# Mutating a helical minibinder against a Bacteroidota sigma-70 factor

Target, RNA polymerase sigma-70 factor from Bacteroidota (possibly a single domain): MSYPSDAELLDLLKKDGRRAFDTIYRKYWEQLYLYAFRMSADRELAQNIIQDVFVGLWHKLDHLEITALDTYLFQAVKYQVFKHYRNQKFSREVLESQFEEFVVENPISAADSELSQSIFTFINQLPEKRKEIFLMNKLHDLSIEQIAVEMKISKQTVKNQLTSALKQLRLDLNDLMLLLLGLFFW

Starting binder: MPNLKTVKKLANFVKALLAFLMKIYKRLEKEDDDEELNELIEKDMEELIKAAKKFLKQLKKESKKGDKEPSEELWKMVKNVMISARILVNLVL

This is the structural model for those sequences.
């Protein structure tokens, strides 16, 4: 089913908010749910967030301050996820302490298994320029600005290479972990 | 059905992955002011560390018994750790 444009929906909101609301909900609820689920990893929370976002939209109908409907909806989801986790606040210092304790109690033996080596293999499979930029930023702690100067390329090129590196590593790690889950857990 | 040797290999992978993800997250947090995403990642990282600690403690216990077959409890623990790790990979990377 083809949906009206966001501009048409914003205009309809001013005329007949109830009809516009149903159409906006149908157009966006699945996209917003998946976005909320990716951020929360919790189906019930994601469902509640989508409910709260659309309740918030309903209350905004009289104020008409929305200029970009998709931006408003996705930002509202992000805000609701933040609100939830603010109430369950975690200290970064506690996390780092717990991780350091974990590492001390469970040291990684050098070259113990092919599986533990796979992360380094995936990094080494990155194209050479992309690998260099990734290592400079993520392991050697150089900023995007420093890398751009060092390699004599634009900041945007550095950003694009980092995004591509993370995406490639994410896909490789997901494939490995899905394979392991499929092999061992049917 | 995998044996304890296989579970030990998975344990080493989990340790390496956690170290890698923590290193990536420390840089991401430094460069990105998205407090909402950072808090979500930190929560999921803490839960994974807790689950990994329980899993590794149980693995050490079963290894001392000399059994060659993982218990169903240990097997459920490693499965839960792997699922949680996959979620975290998708948040951090």
């Amino acid at each position: 089913m083809s949906y009206p444009s966001d501009a048409e929906l914003l205009d309809l909101l001013k005329k007949d908010g109830r009809r516009a609301f149903d159409t906006i909900y149908r157009k966006y609820w699945e996209q917003l749910y998946l976005y909320a689920f990716r951020m929360s990893a919790d189906r019930e929370l994601a469902q509640n967030i989508i409910q709260d976002v659309f309740v918030g939209l309903w209350h905004k109908l009289d104020h008409l301050e929305i200029t970009a409907l998709d931006t408003y909806l996705f930002q509202a989801v992000k805000y609701q996820v933040f609100k939830h986790y603010r109430n369950q606040k975690f200290s970064r210092e506690v996390l780092e302490s717990q991780f350091e304790e974990f590492v001390v109690e469970n040291p990684i033996s050098a070259a113990d298994s092919e599986l533990s080596q796979s992360i380094f293999t995936f990094i080494n499979q990155l194209p050479e320029k992309r690998k260099e930029i990734f290592l400079m930023n993520k392991l050697h702690d150089l900023s995007i600005e420093q890398i751009a100067v060092e390699m004599k390329i634009s900041k945007q090129t550095v950003k694009n290479q980092l995004t591509s590196a993370l995406k490639q590593l994410r896909l490789d790690l997901n494939d490995l972990m899905l394979l392991l889950l499929g092999l061992f857990f049917w | 059905m995998p044996n304890l040797k296989t579970v030990k290999k998975l344990a080493n992978f989990v340790k390496a992955l956690l170290a890698f993800l923590m290193k990536i997250y420390k840089r991401l947090e430094k460069e990105d002011d998205d407090e909402e995403l950072n808090e979500l990642i930190e929560k999921d990282m803490e839960e994974l560390i807790k689950a990994a600690k329980k899993f590794l403690k149980q693995l050490k216990k079963e290894s001392k018994k000399g059994d060659k077959e993982p218990s169903e409890e240990l097997w459920k623990m490693v499965k839960n750790v792997m699922i949680s790790a996959r979620i975290l990979v998708n948040l951090v990377l």

The site is mostly helical. The binder's first helix runs along a nonpolar target surface that includes L115, I119 and F134, then reaches the polar N137, K138 and D141. Its second helix meets the target's L95, F99 and F102, and its third follows the target from L169 to F185.

Every structure and binding effect here is computed, not measured. Each round mutates the reference, the best design so far, and is compared with it.

## Round 1: A19E and L28N

A19E with L28N in the binder is expected to raise affinity for the target. A19 only grazes target F99, whereas the longer E19 lies against F99 and V103, probably using its nonpolar stem. L28 has no lasting contact, but the amide of N28 hydrogen-bonds to target K138. Either could account for the gain, and both enter the reference.

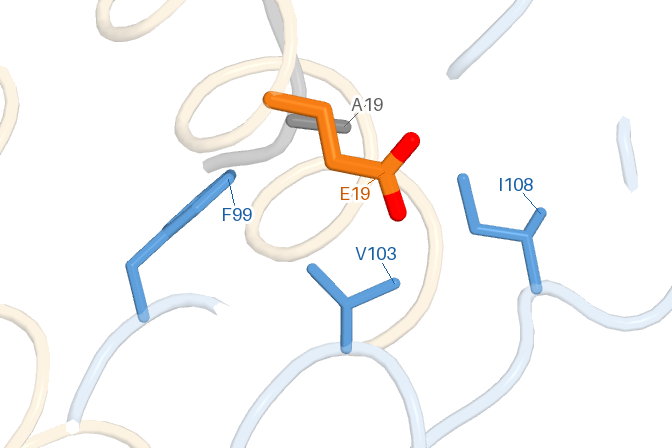
A19E beside target F99, V103 and I108, with the old side chain gray, the new one orange and target residues blue. Only one of the repeated predictions is pictured each time, with dashes for its possible hydrogen bonds; the text counts only contacts that most of the models share.

## Round 2: T6A and W75M

The T6A and W75M changes seem to help predicted binding. In the reference, W75 rests on target F184, while M75 reaches both F184 and F185, perhaps because a flexible chain fits between rings more easily than a rigid indole. A6 brushes F184, where T6 has no persistent contact. The pair is carried forward, with the credit undivided.

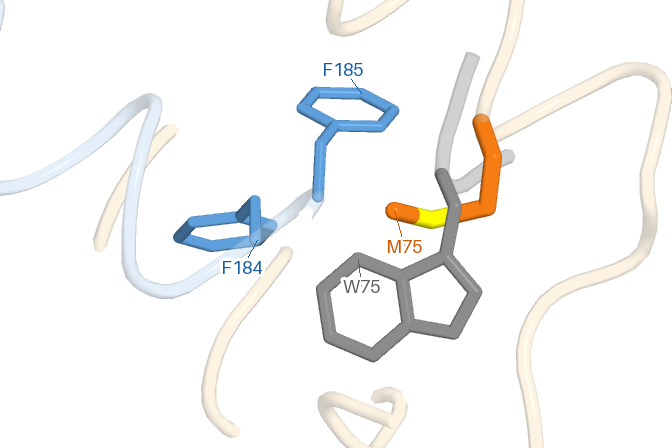
W75M with target F184 and F185.

## Round 3: F13S and I87Y

With F13S and I87Y, the binder is predicted to hold the target far more loosely. F13 sits among target L115, S116, I119, L173, L176, M177 and L180, and the small, polar serine retains only L115. Y87 loses the faint contact I87 has with target M39. The emptied hydrophobic pocket is the likelier cause, and the reference stands.

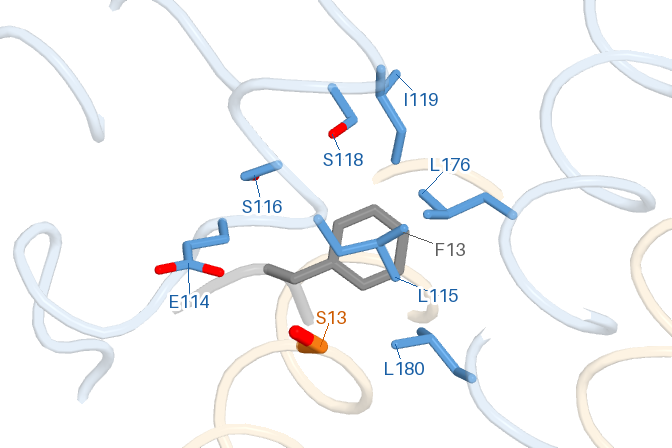
F13S amid target residues including L115, I119, L176 and L180.

## Round 4: L10I and L17R

For L10I with L17R, predicted affinity falls steeply. In the reference, L10 touches target F184 and L17 nestles against I119 and L173. The variant cannot be placed reliably on the target, so its contacts are unknown. Forcing a long, charged arginine into that oily site is a plausible cause, though L10I may contribute. Neither is kept.

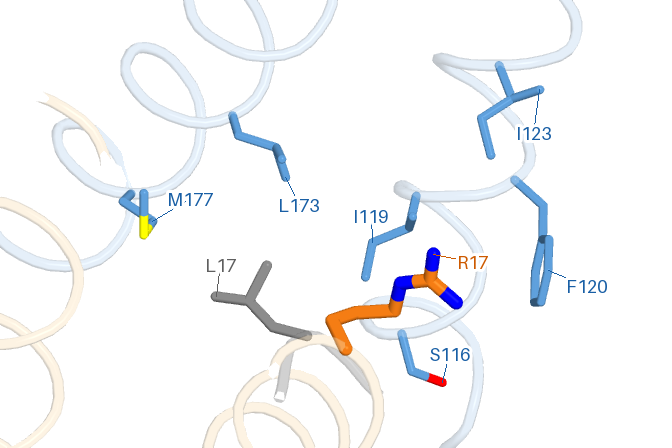
L17R, with the variant overlaid on the earlier design's pose, near target I119, F120, I123, L173 and M177.

## Round 5: F13K and E46K

F13K with E46K is expected to lower affinity sharply. K13 forms a salt bridge with target E114 and still touches L115 and L180, but gives up the rest of the pocket. K46 loses the contact between E46 and target Q98. An ion pair seems a poor substitute for a buried ring, and the reference is unchanged.

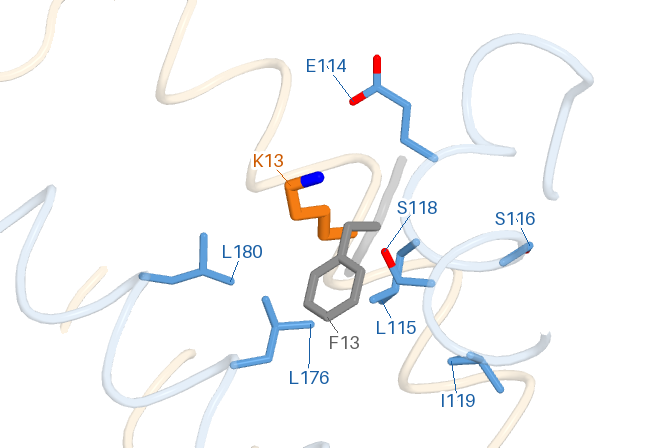
F13K with target E114, L115, I119, L176 and L180.

## Round 6: M1G and L18I

The M1G and L18I changes appear to strengthen modelled binding. Neither residue at position 1 engages the target, and I18 meets target F99 and F102 just as L18 does. Binder E46 even loses its contact with target Q98. The contacts do not explain the gain, but both mutations join the reference.

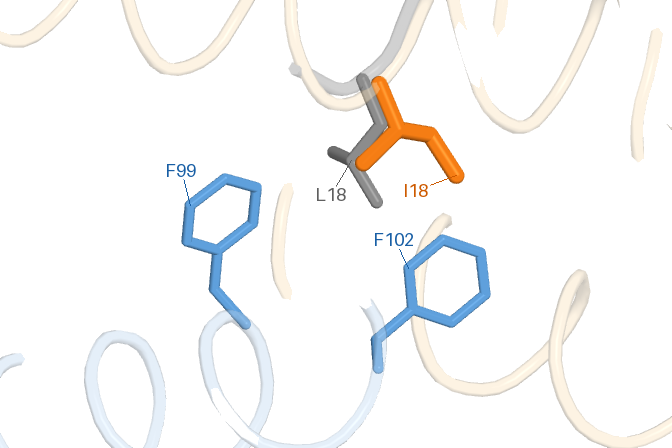
L18I against target F99 and F102.

## Round 7: N12D and A16V

Carrying N12D and A16V, the binder is predicted to bind about as before. N12 hydrogen-bonds to the target backbone at S109, A111 and D112, while D12, lacking a side-chain donor, merely skims S116. The larger V16 trades alanine's contact with target S116 for the nonpolar I108 and F120. The effects may cancel, or both may be small. Neither mutation is retained.

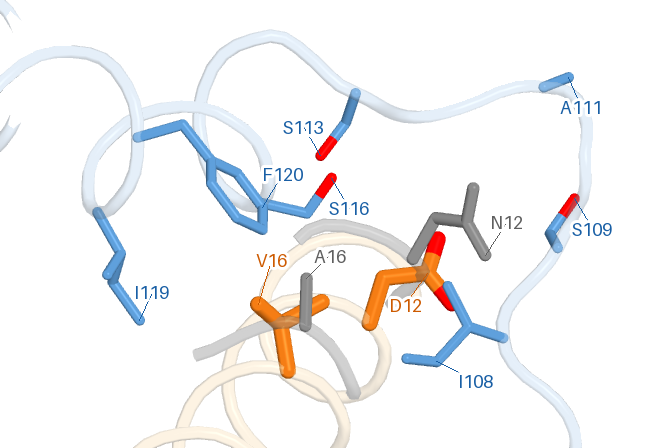
N12D and A16V near target I108, S109, A111, S116 and F120.

## Round 8: A16V and I83D

For A16V with I83D, predicted affinity stays roughly level. V16 again exchanges target S116 for I108, and binder N12 loses its bonds to target A111 and D112. D83 lightly touches target L181, where I83 has no stable partner, so the charge is probably tolerated for being peripheral. The reference stays.

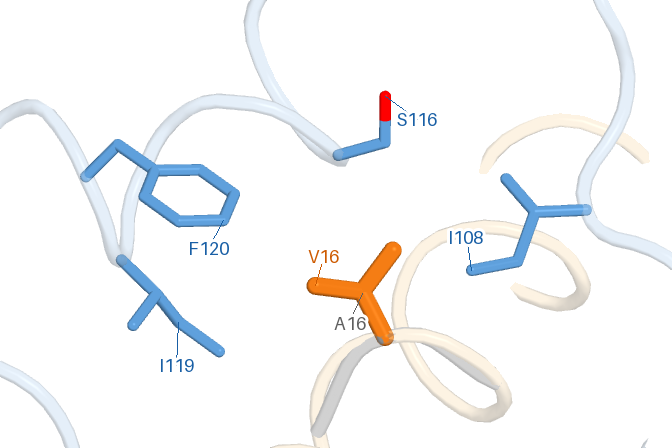
A16V with target I108, S116, I119 and F120.

## Round 9: A16V and L56I

A16V with L56I is expected to leave affinity essentially intact. I56 keeps leucine's contacts with target F102 and N106, and V16 shifts from target S116 to I108. Valine appears to fit here without offering an advantage with any partner tried. Neither mutation is adopted.

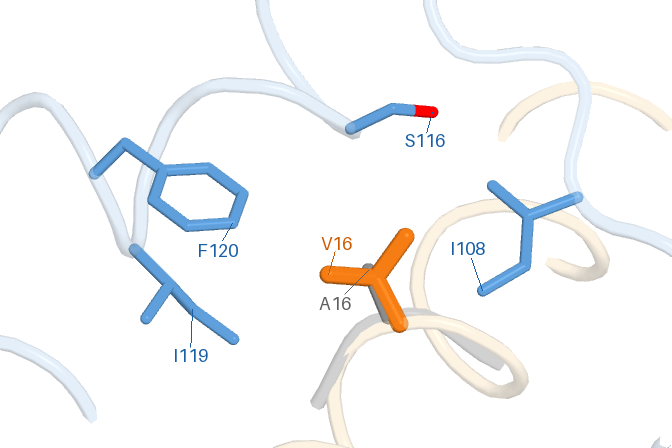
A16V beside target I108, S116, I119 and F120.

## Round 10: F13Y and E42P

The F13Y and E42P changes seem to hurt predicted binding badly. Y13 gains target L180 but loses S116, L173 and M177. E42 lies against target R92 and L95 and forms a salt bridge with R92, whereas P42 only skirts F90 and L95. Proline may also distort the second helix, since it cannot donate a backbone hydrogen bond. Both mutations are dropped.

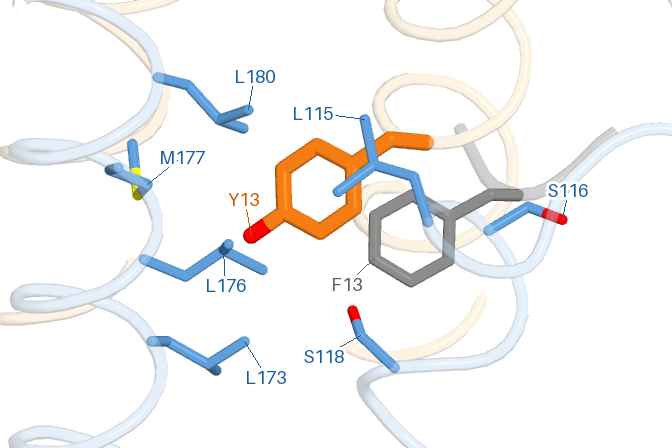
F13Y among target L115, L173, L176, M177 and L180.

## Round 11: I18M and R27E

With I18M and R27E, the binder is predicted to bind more loosely. M18 preserves the contacts with target F99 and F102. R27 makes a salt bridge and a backbone hydrogen bond with target D141, but E27 loses both and puts like charges together. Binder E31 also loses its hydrogen bonds to target N137 and I144. Charge reversal is the probable culprit, and the reference holds.

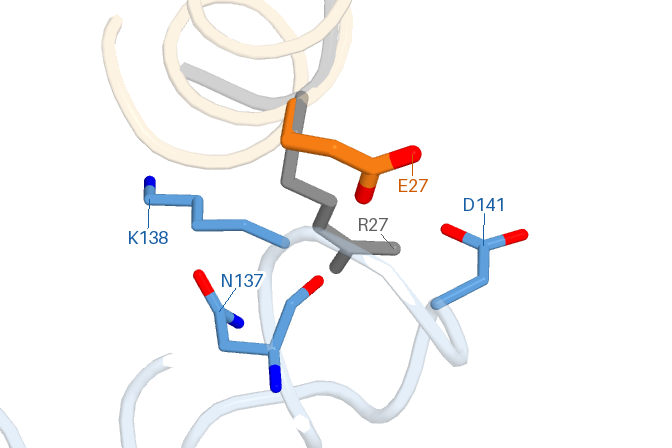
R27E near target N137, K138 and D141, with the old binder overlaid on the new pose.

## Round 12: N28D and K43R

For N28D with K43R, predicted affinity goes down. D28 loses the hydrogen bond to target K138 and forms no salt bridge in its place, despite the complementary charge. R43 gives up the slight contact of K43 with target Q88. The lost bond may matter more, though this pair cannot establish that. Neither is kept.

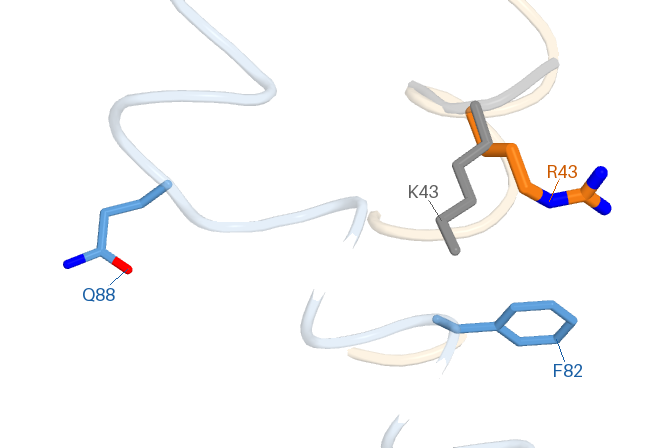
K43R with target F82 and Q88.

## Round 13: K15E and E19L

K15E with E19L is expected to leave affinity about the same. E15 loses lysine's hydrogen bond to the backbone of target P107, keeps I108 and swaps N106 for F102. L19 retains target F99 and V103 and adds I108, consistent with position 19 supplying nonpolar surface more than charge. The reference is unchanged.

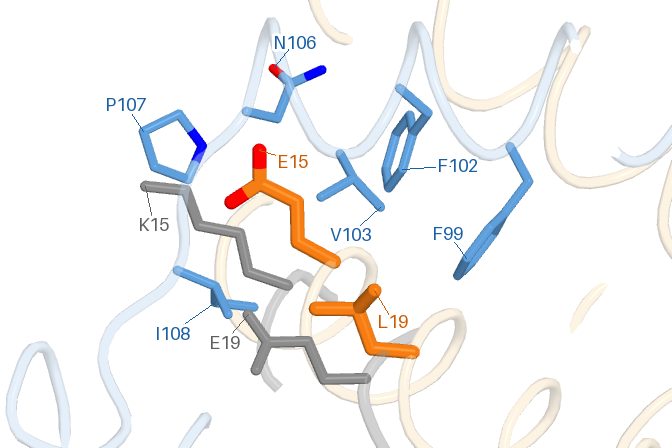
K15E and E19L alongside target F99, F102, V103, N106, P107 and I108.

## Round 14: E31D and K43N

The E31D and K43N changes seem to do little to predicted binding. The shorter D31 still hydrogen-bonds to target N137 and touches I144, but loses the bond to the I144 backbone. Position 43 trades a glancing contact with target Q88 for one with F90. These small differences appear tolerable, and neither mutation is carried forward.

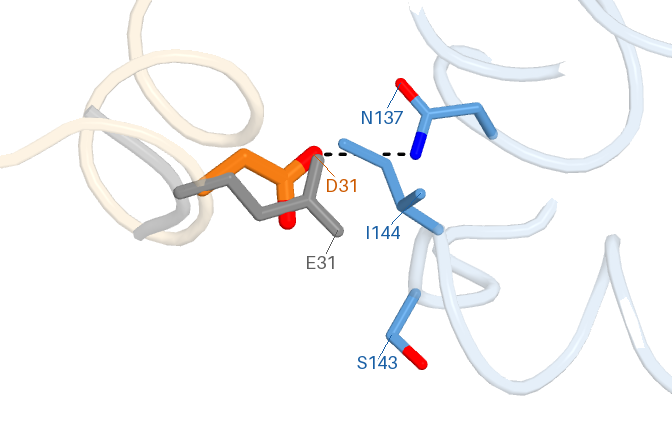
E31D near target N137, S143 and I144, with the old binder overlaid on the new pose.

## Round 15: F13Y and K53R

With F13Y and K53R, the binder is predicted to hold the target less tightly. R53 keeps lysine's contacts with target E101 and F102, adding a salt bridge to E105 and a hydrogen bond to Q98. Y13 gains target L180 but loses S116 and I119. Both tyrosine variants fare worse, suggesting that the hydroxyl suits this pocket poorly, although neither isolates it. The reference stands.

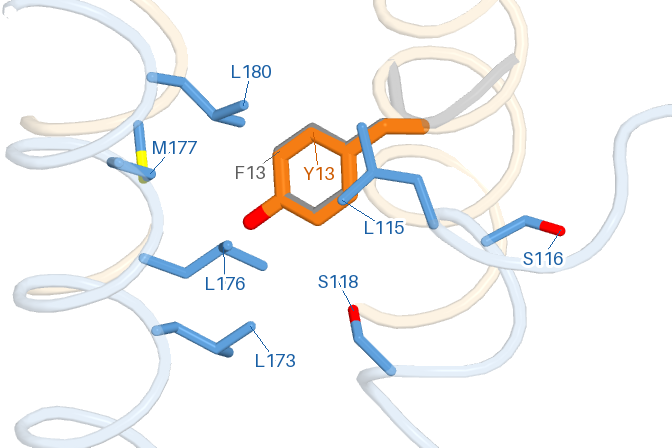
F13Y near target L115, S116, L173, L176, M177 and L180, with the old binder overlaid on the new pose.

## The final design

The best design is the reference from round 6, carrying M1G, T6A, L18I, A19E, L28N and W75M. It is predicted to bind far better than the start, with a confidently modelled interface.

Final binder: GPNLKAVKKLANFVKALIEFLMKIYKRNEKEDDDEELNELIEKDMEELIKAAKKFLKQLKKESKKGDKEPSEELMKMVKNVMISARILVNLVL

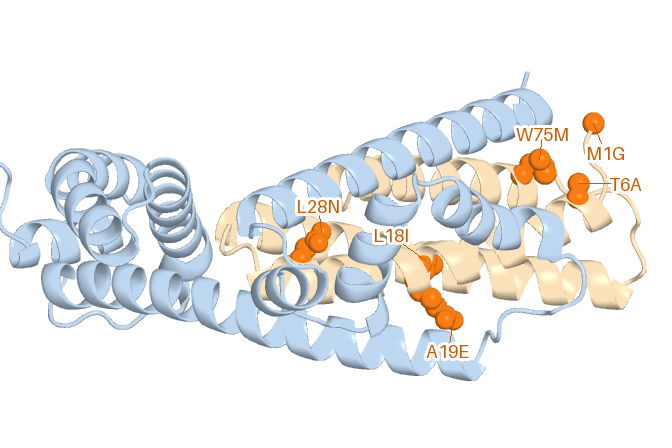
The final complex, with the target pale blue, the binder pale orange and side chains that differ from the start as orange spheres.

## What the target wants

The predictions favor a hydrophobic center on the binder's first helix: phenylalanine at 13 and leucine at 17, facing target I119 and L173. Nonpolar surface at binder 18 and 19 covers target F99, and methionine at 75 suits target F184 and F185. Binder F20, I49, M82 and V89 extend the hydrophobic interface but are untested.

At the rim, the favored designs pair binder R27 with target D141, N28 with target K138, and E42 with target R92. Binder positions 12, 15, 16, 31, 56 and 83 tolerate the substitutions tried.

Since all mutations come in pairs, the cautions are inferences. The predictions argue against serine, lysine or tyrosine at binder 13, arginine at 17, acidic residues at 27 or 28, and proline at 42.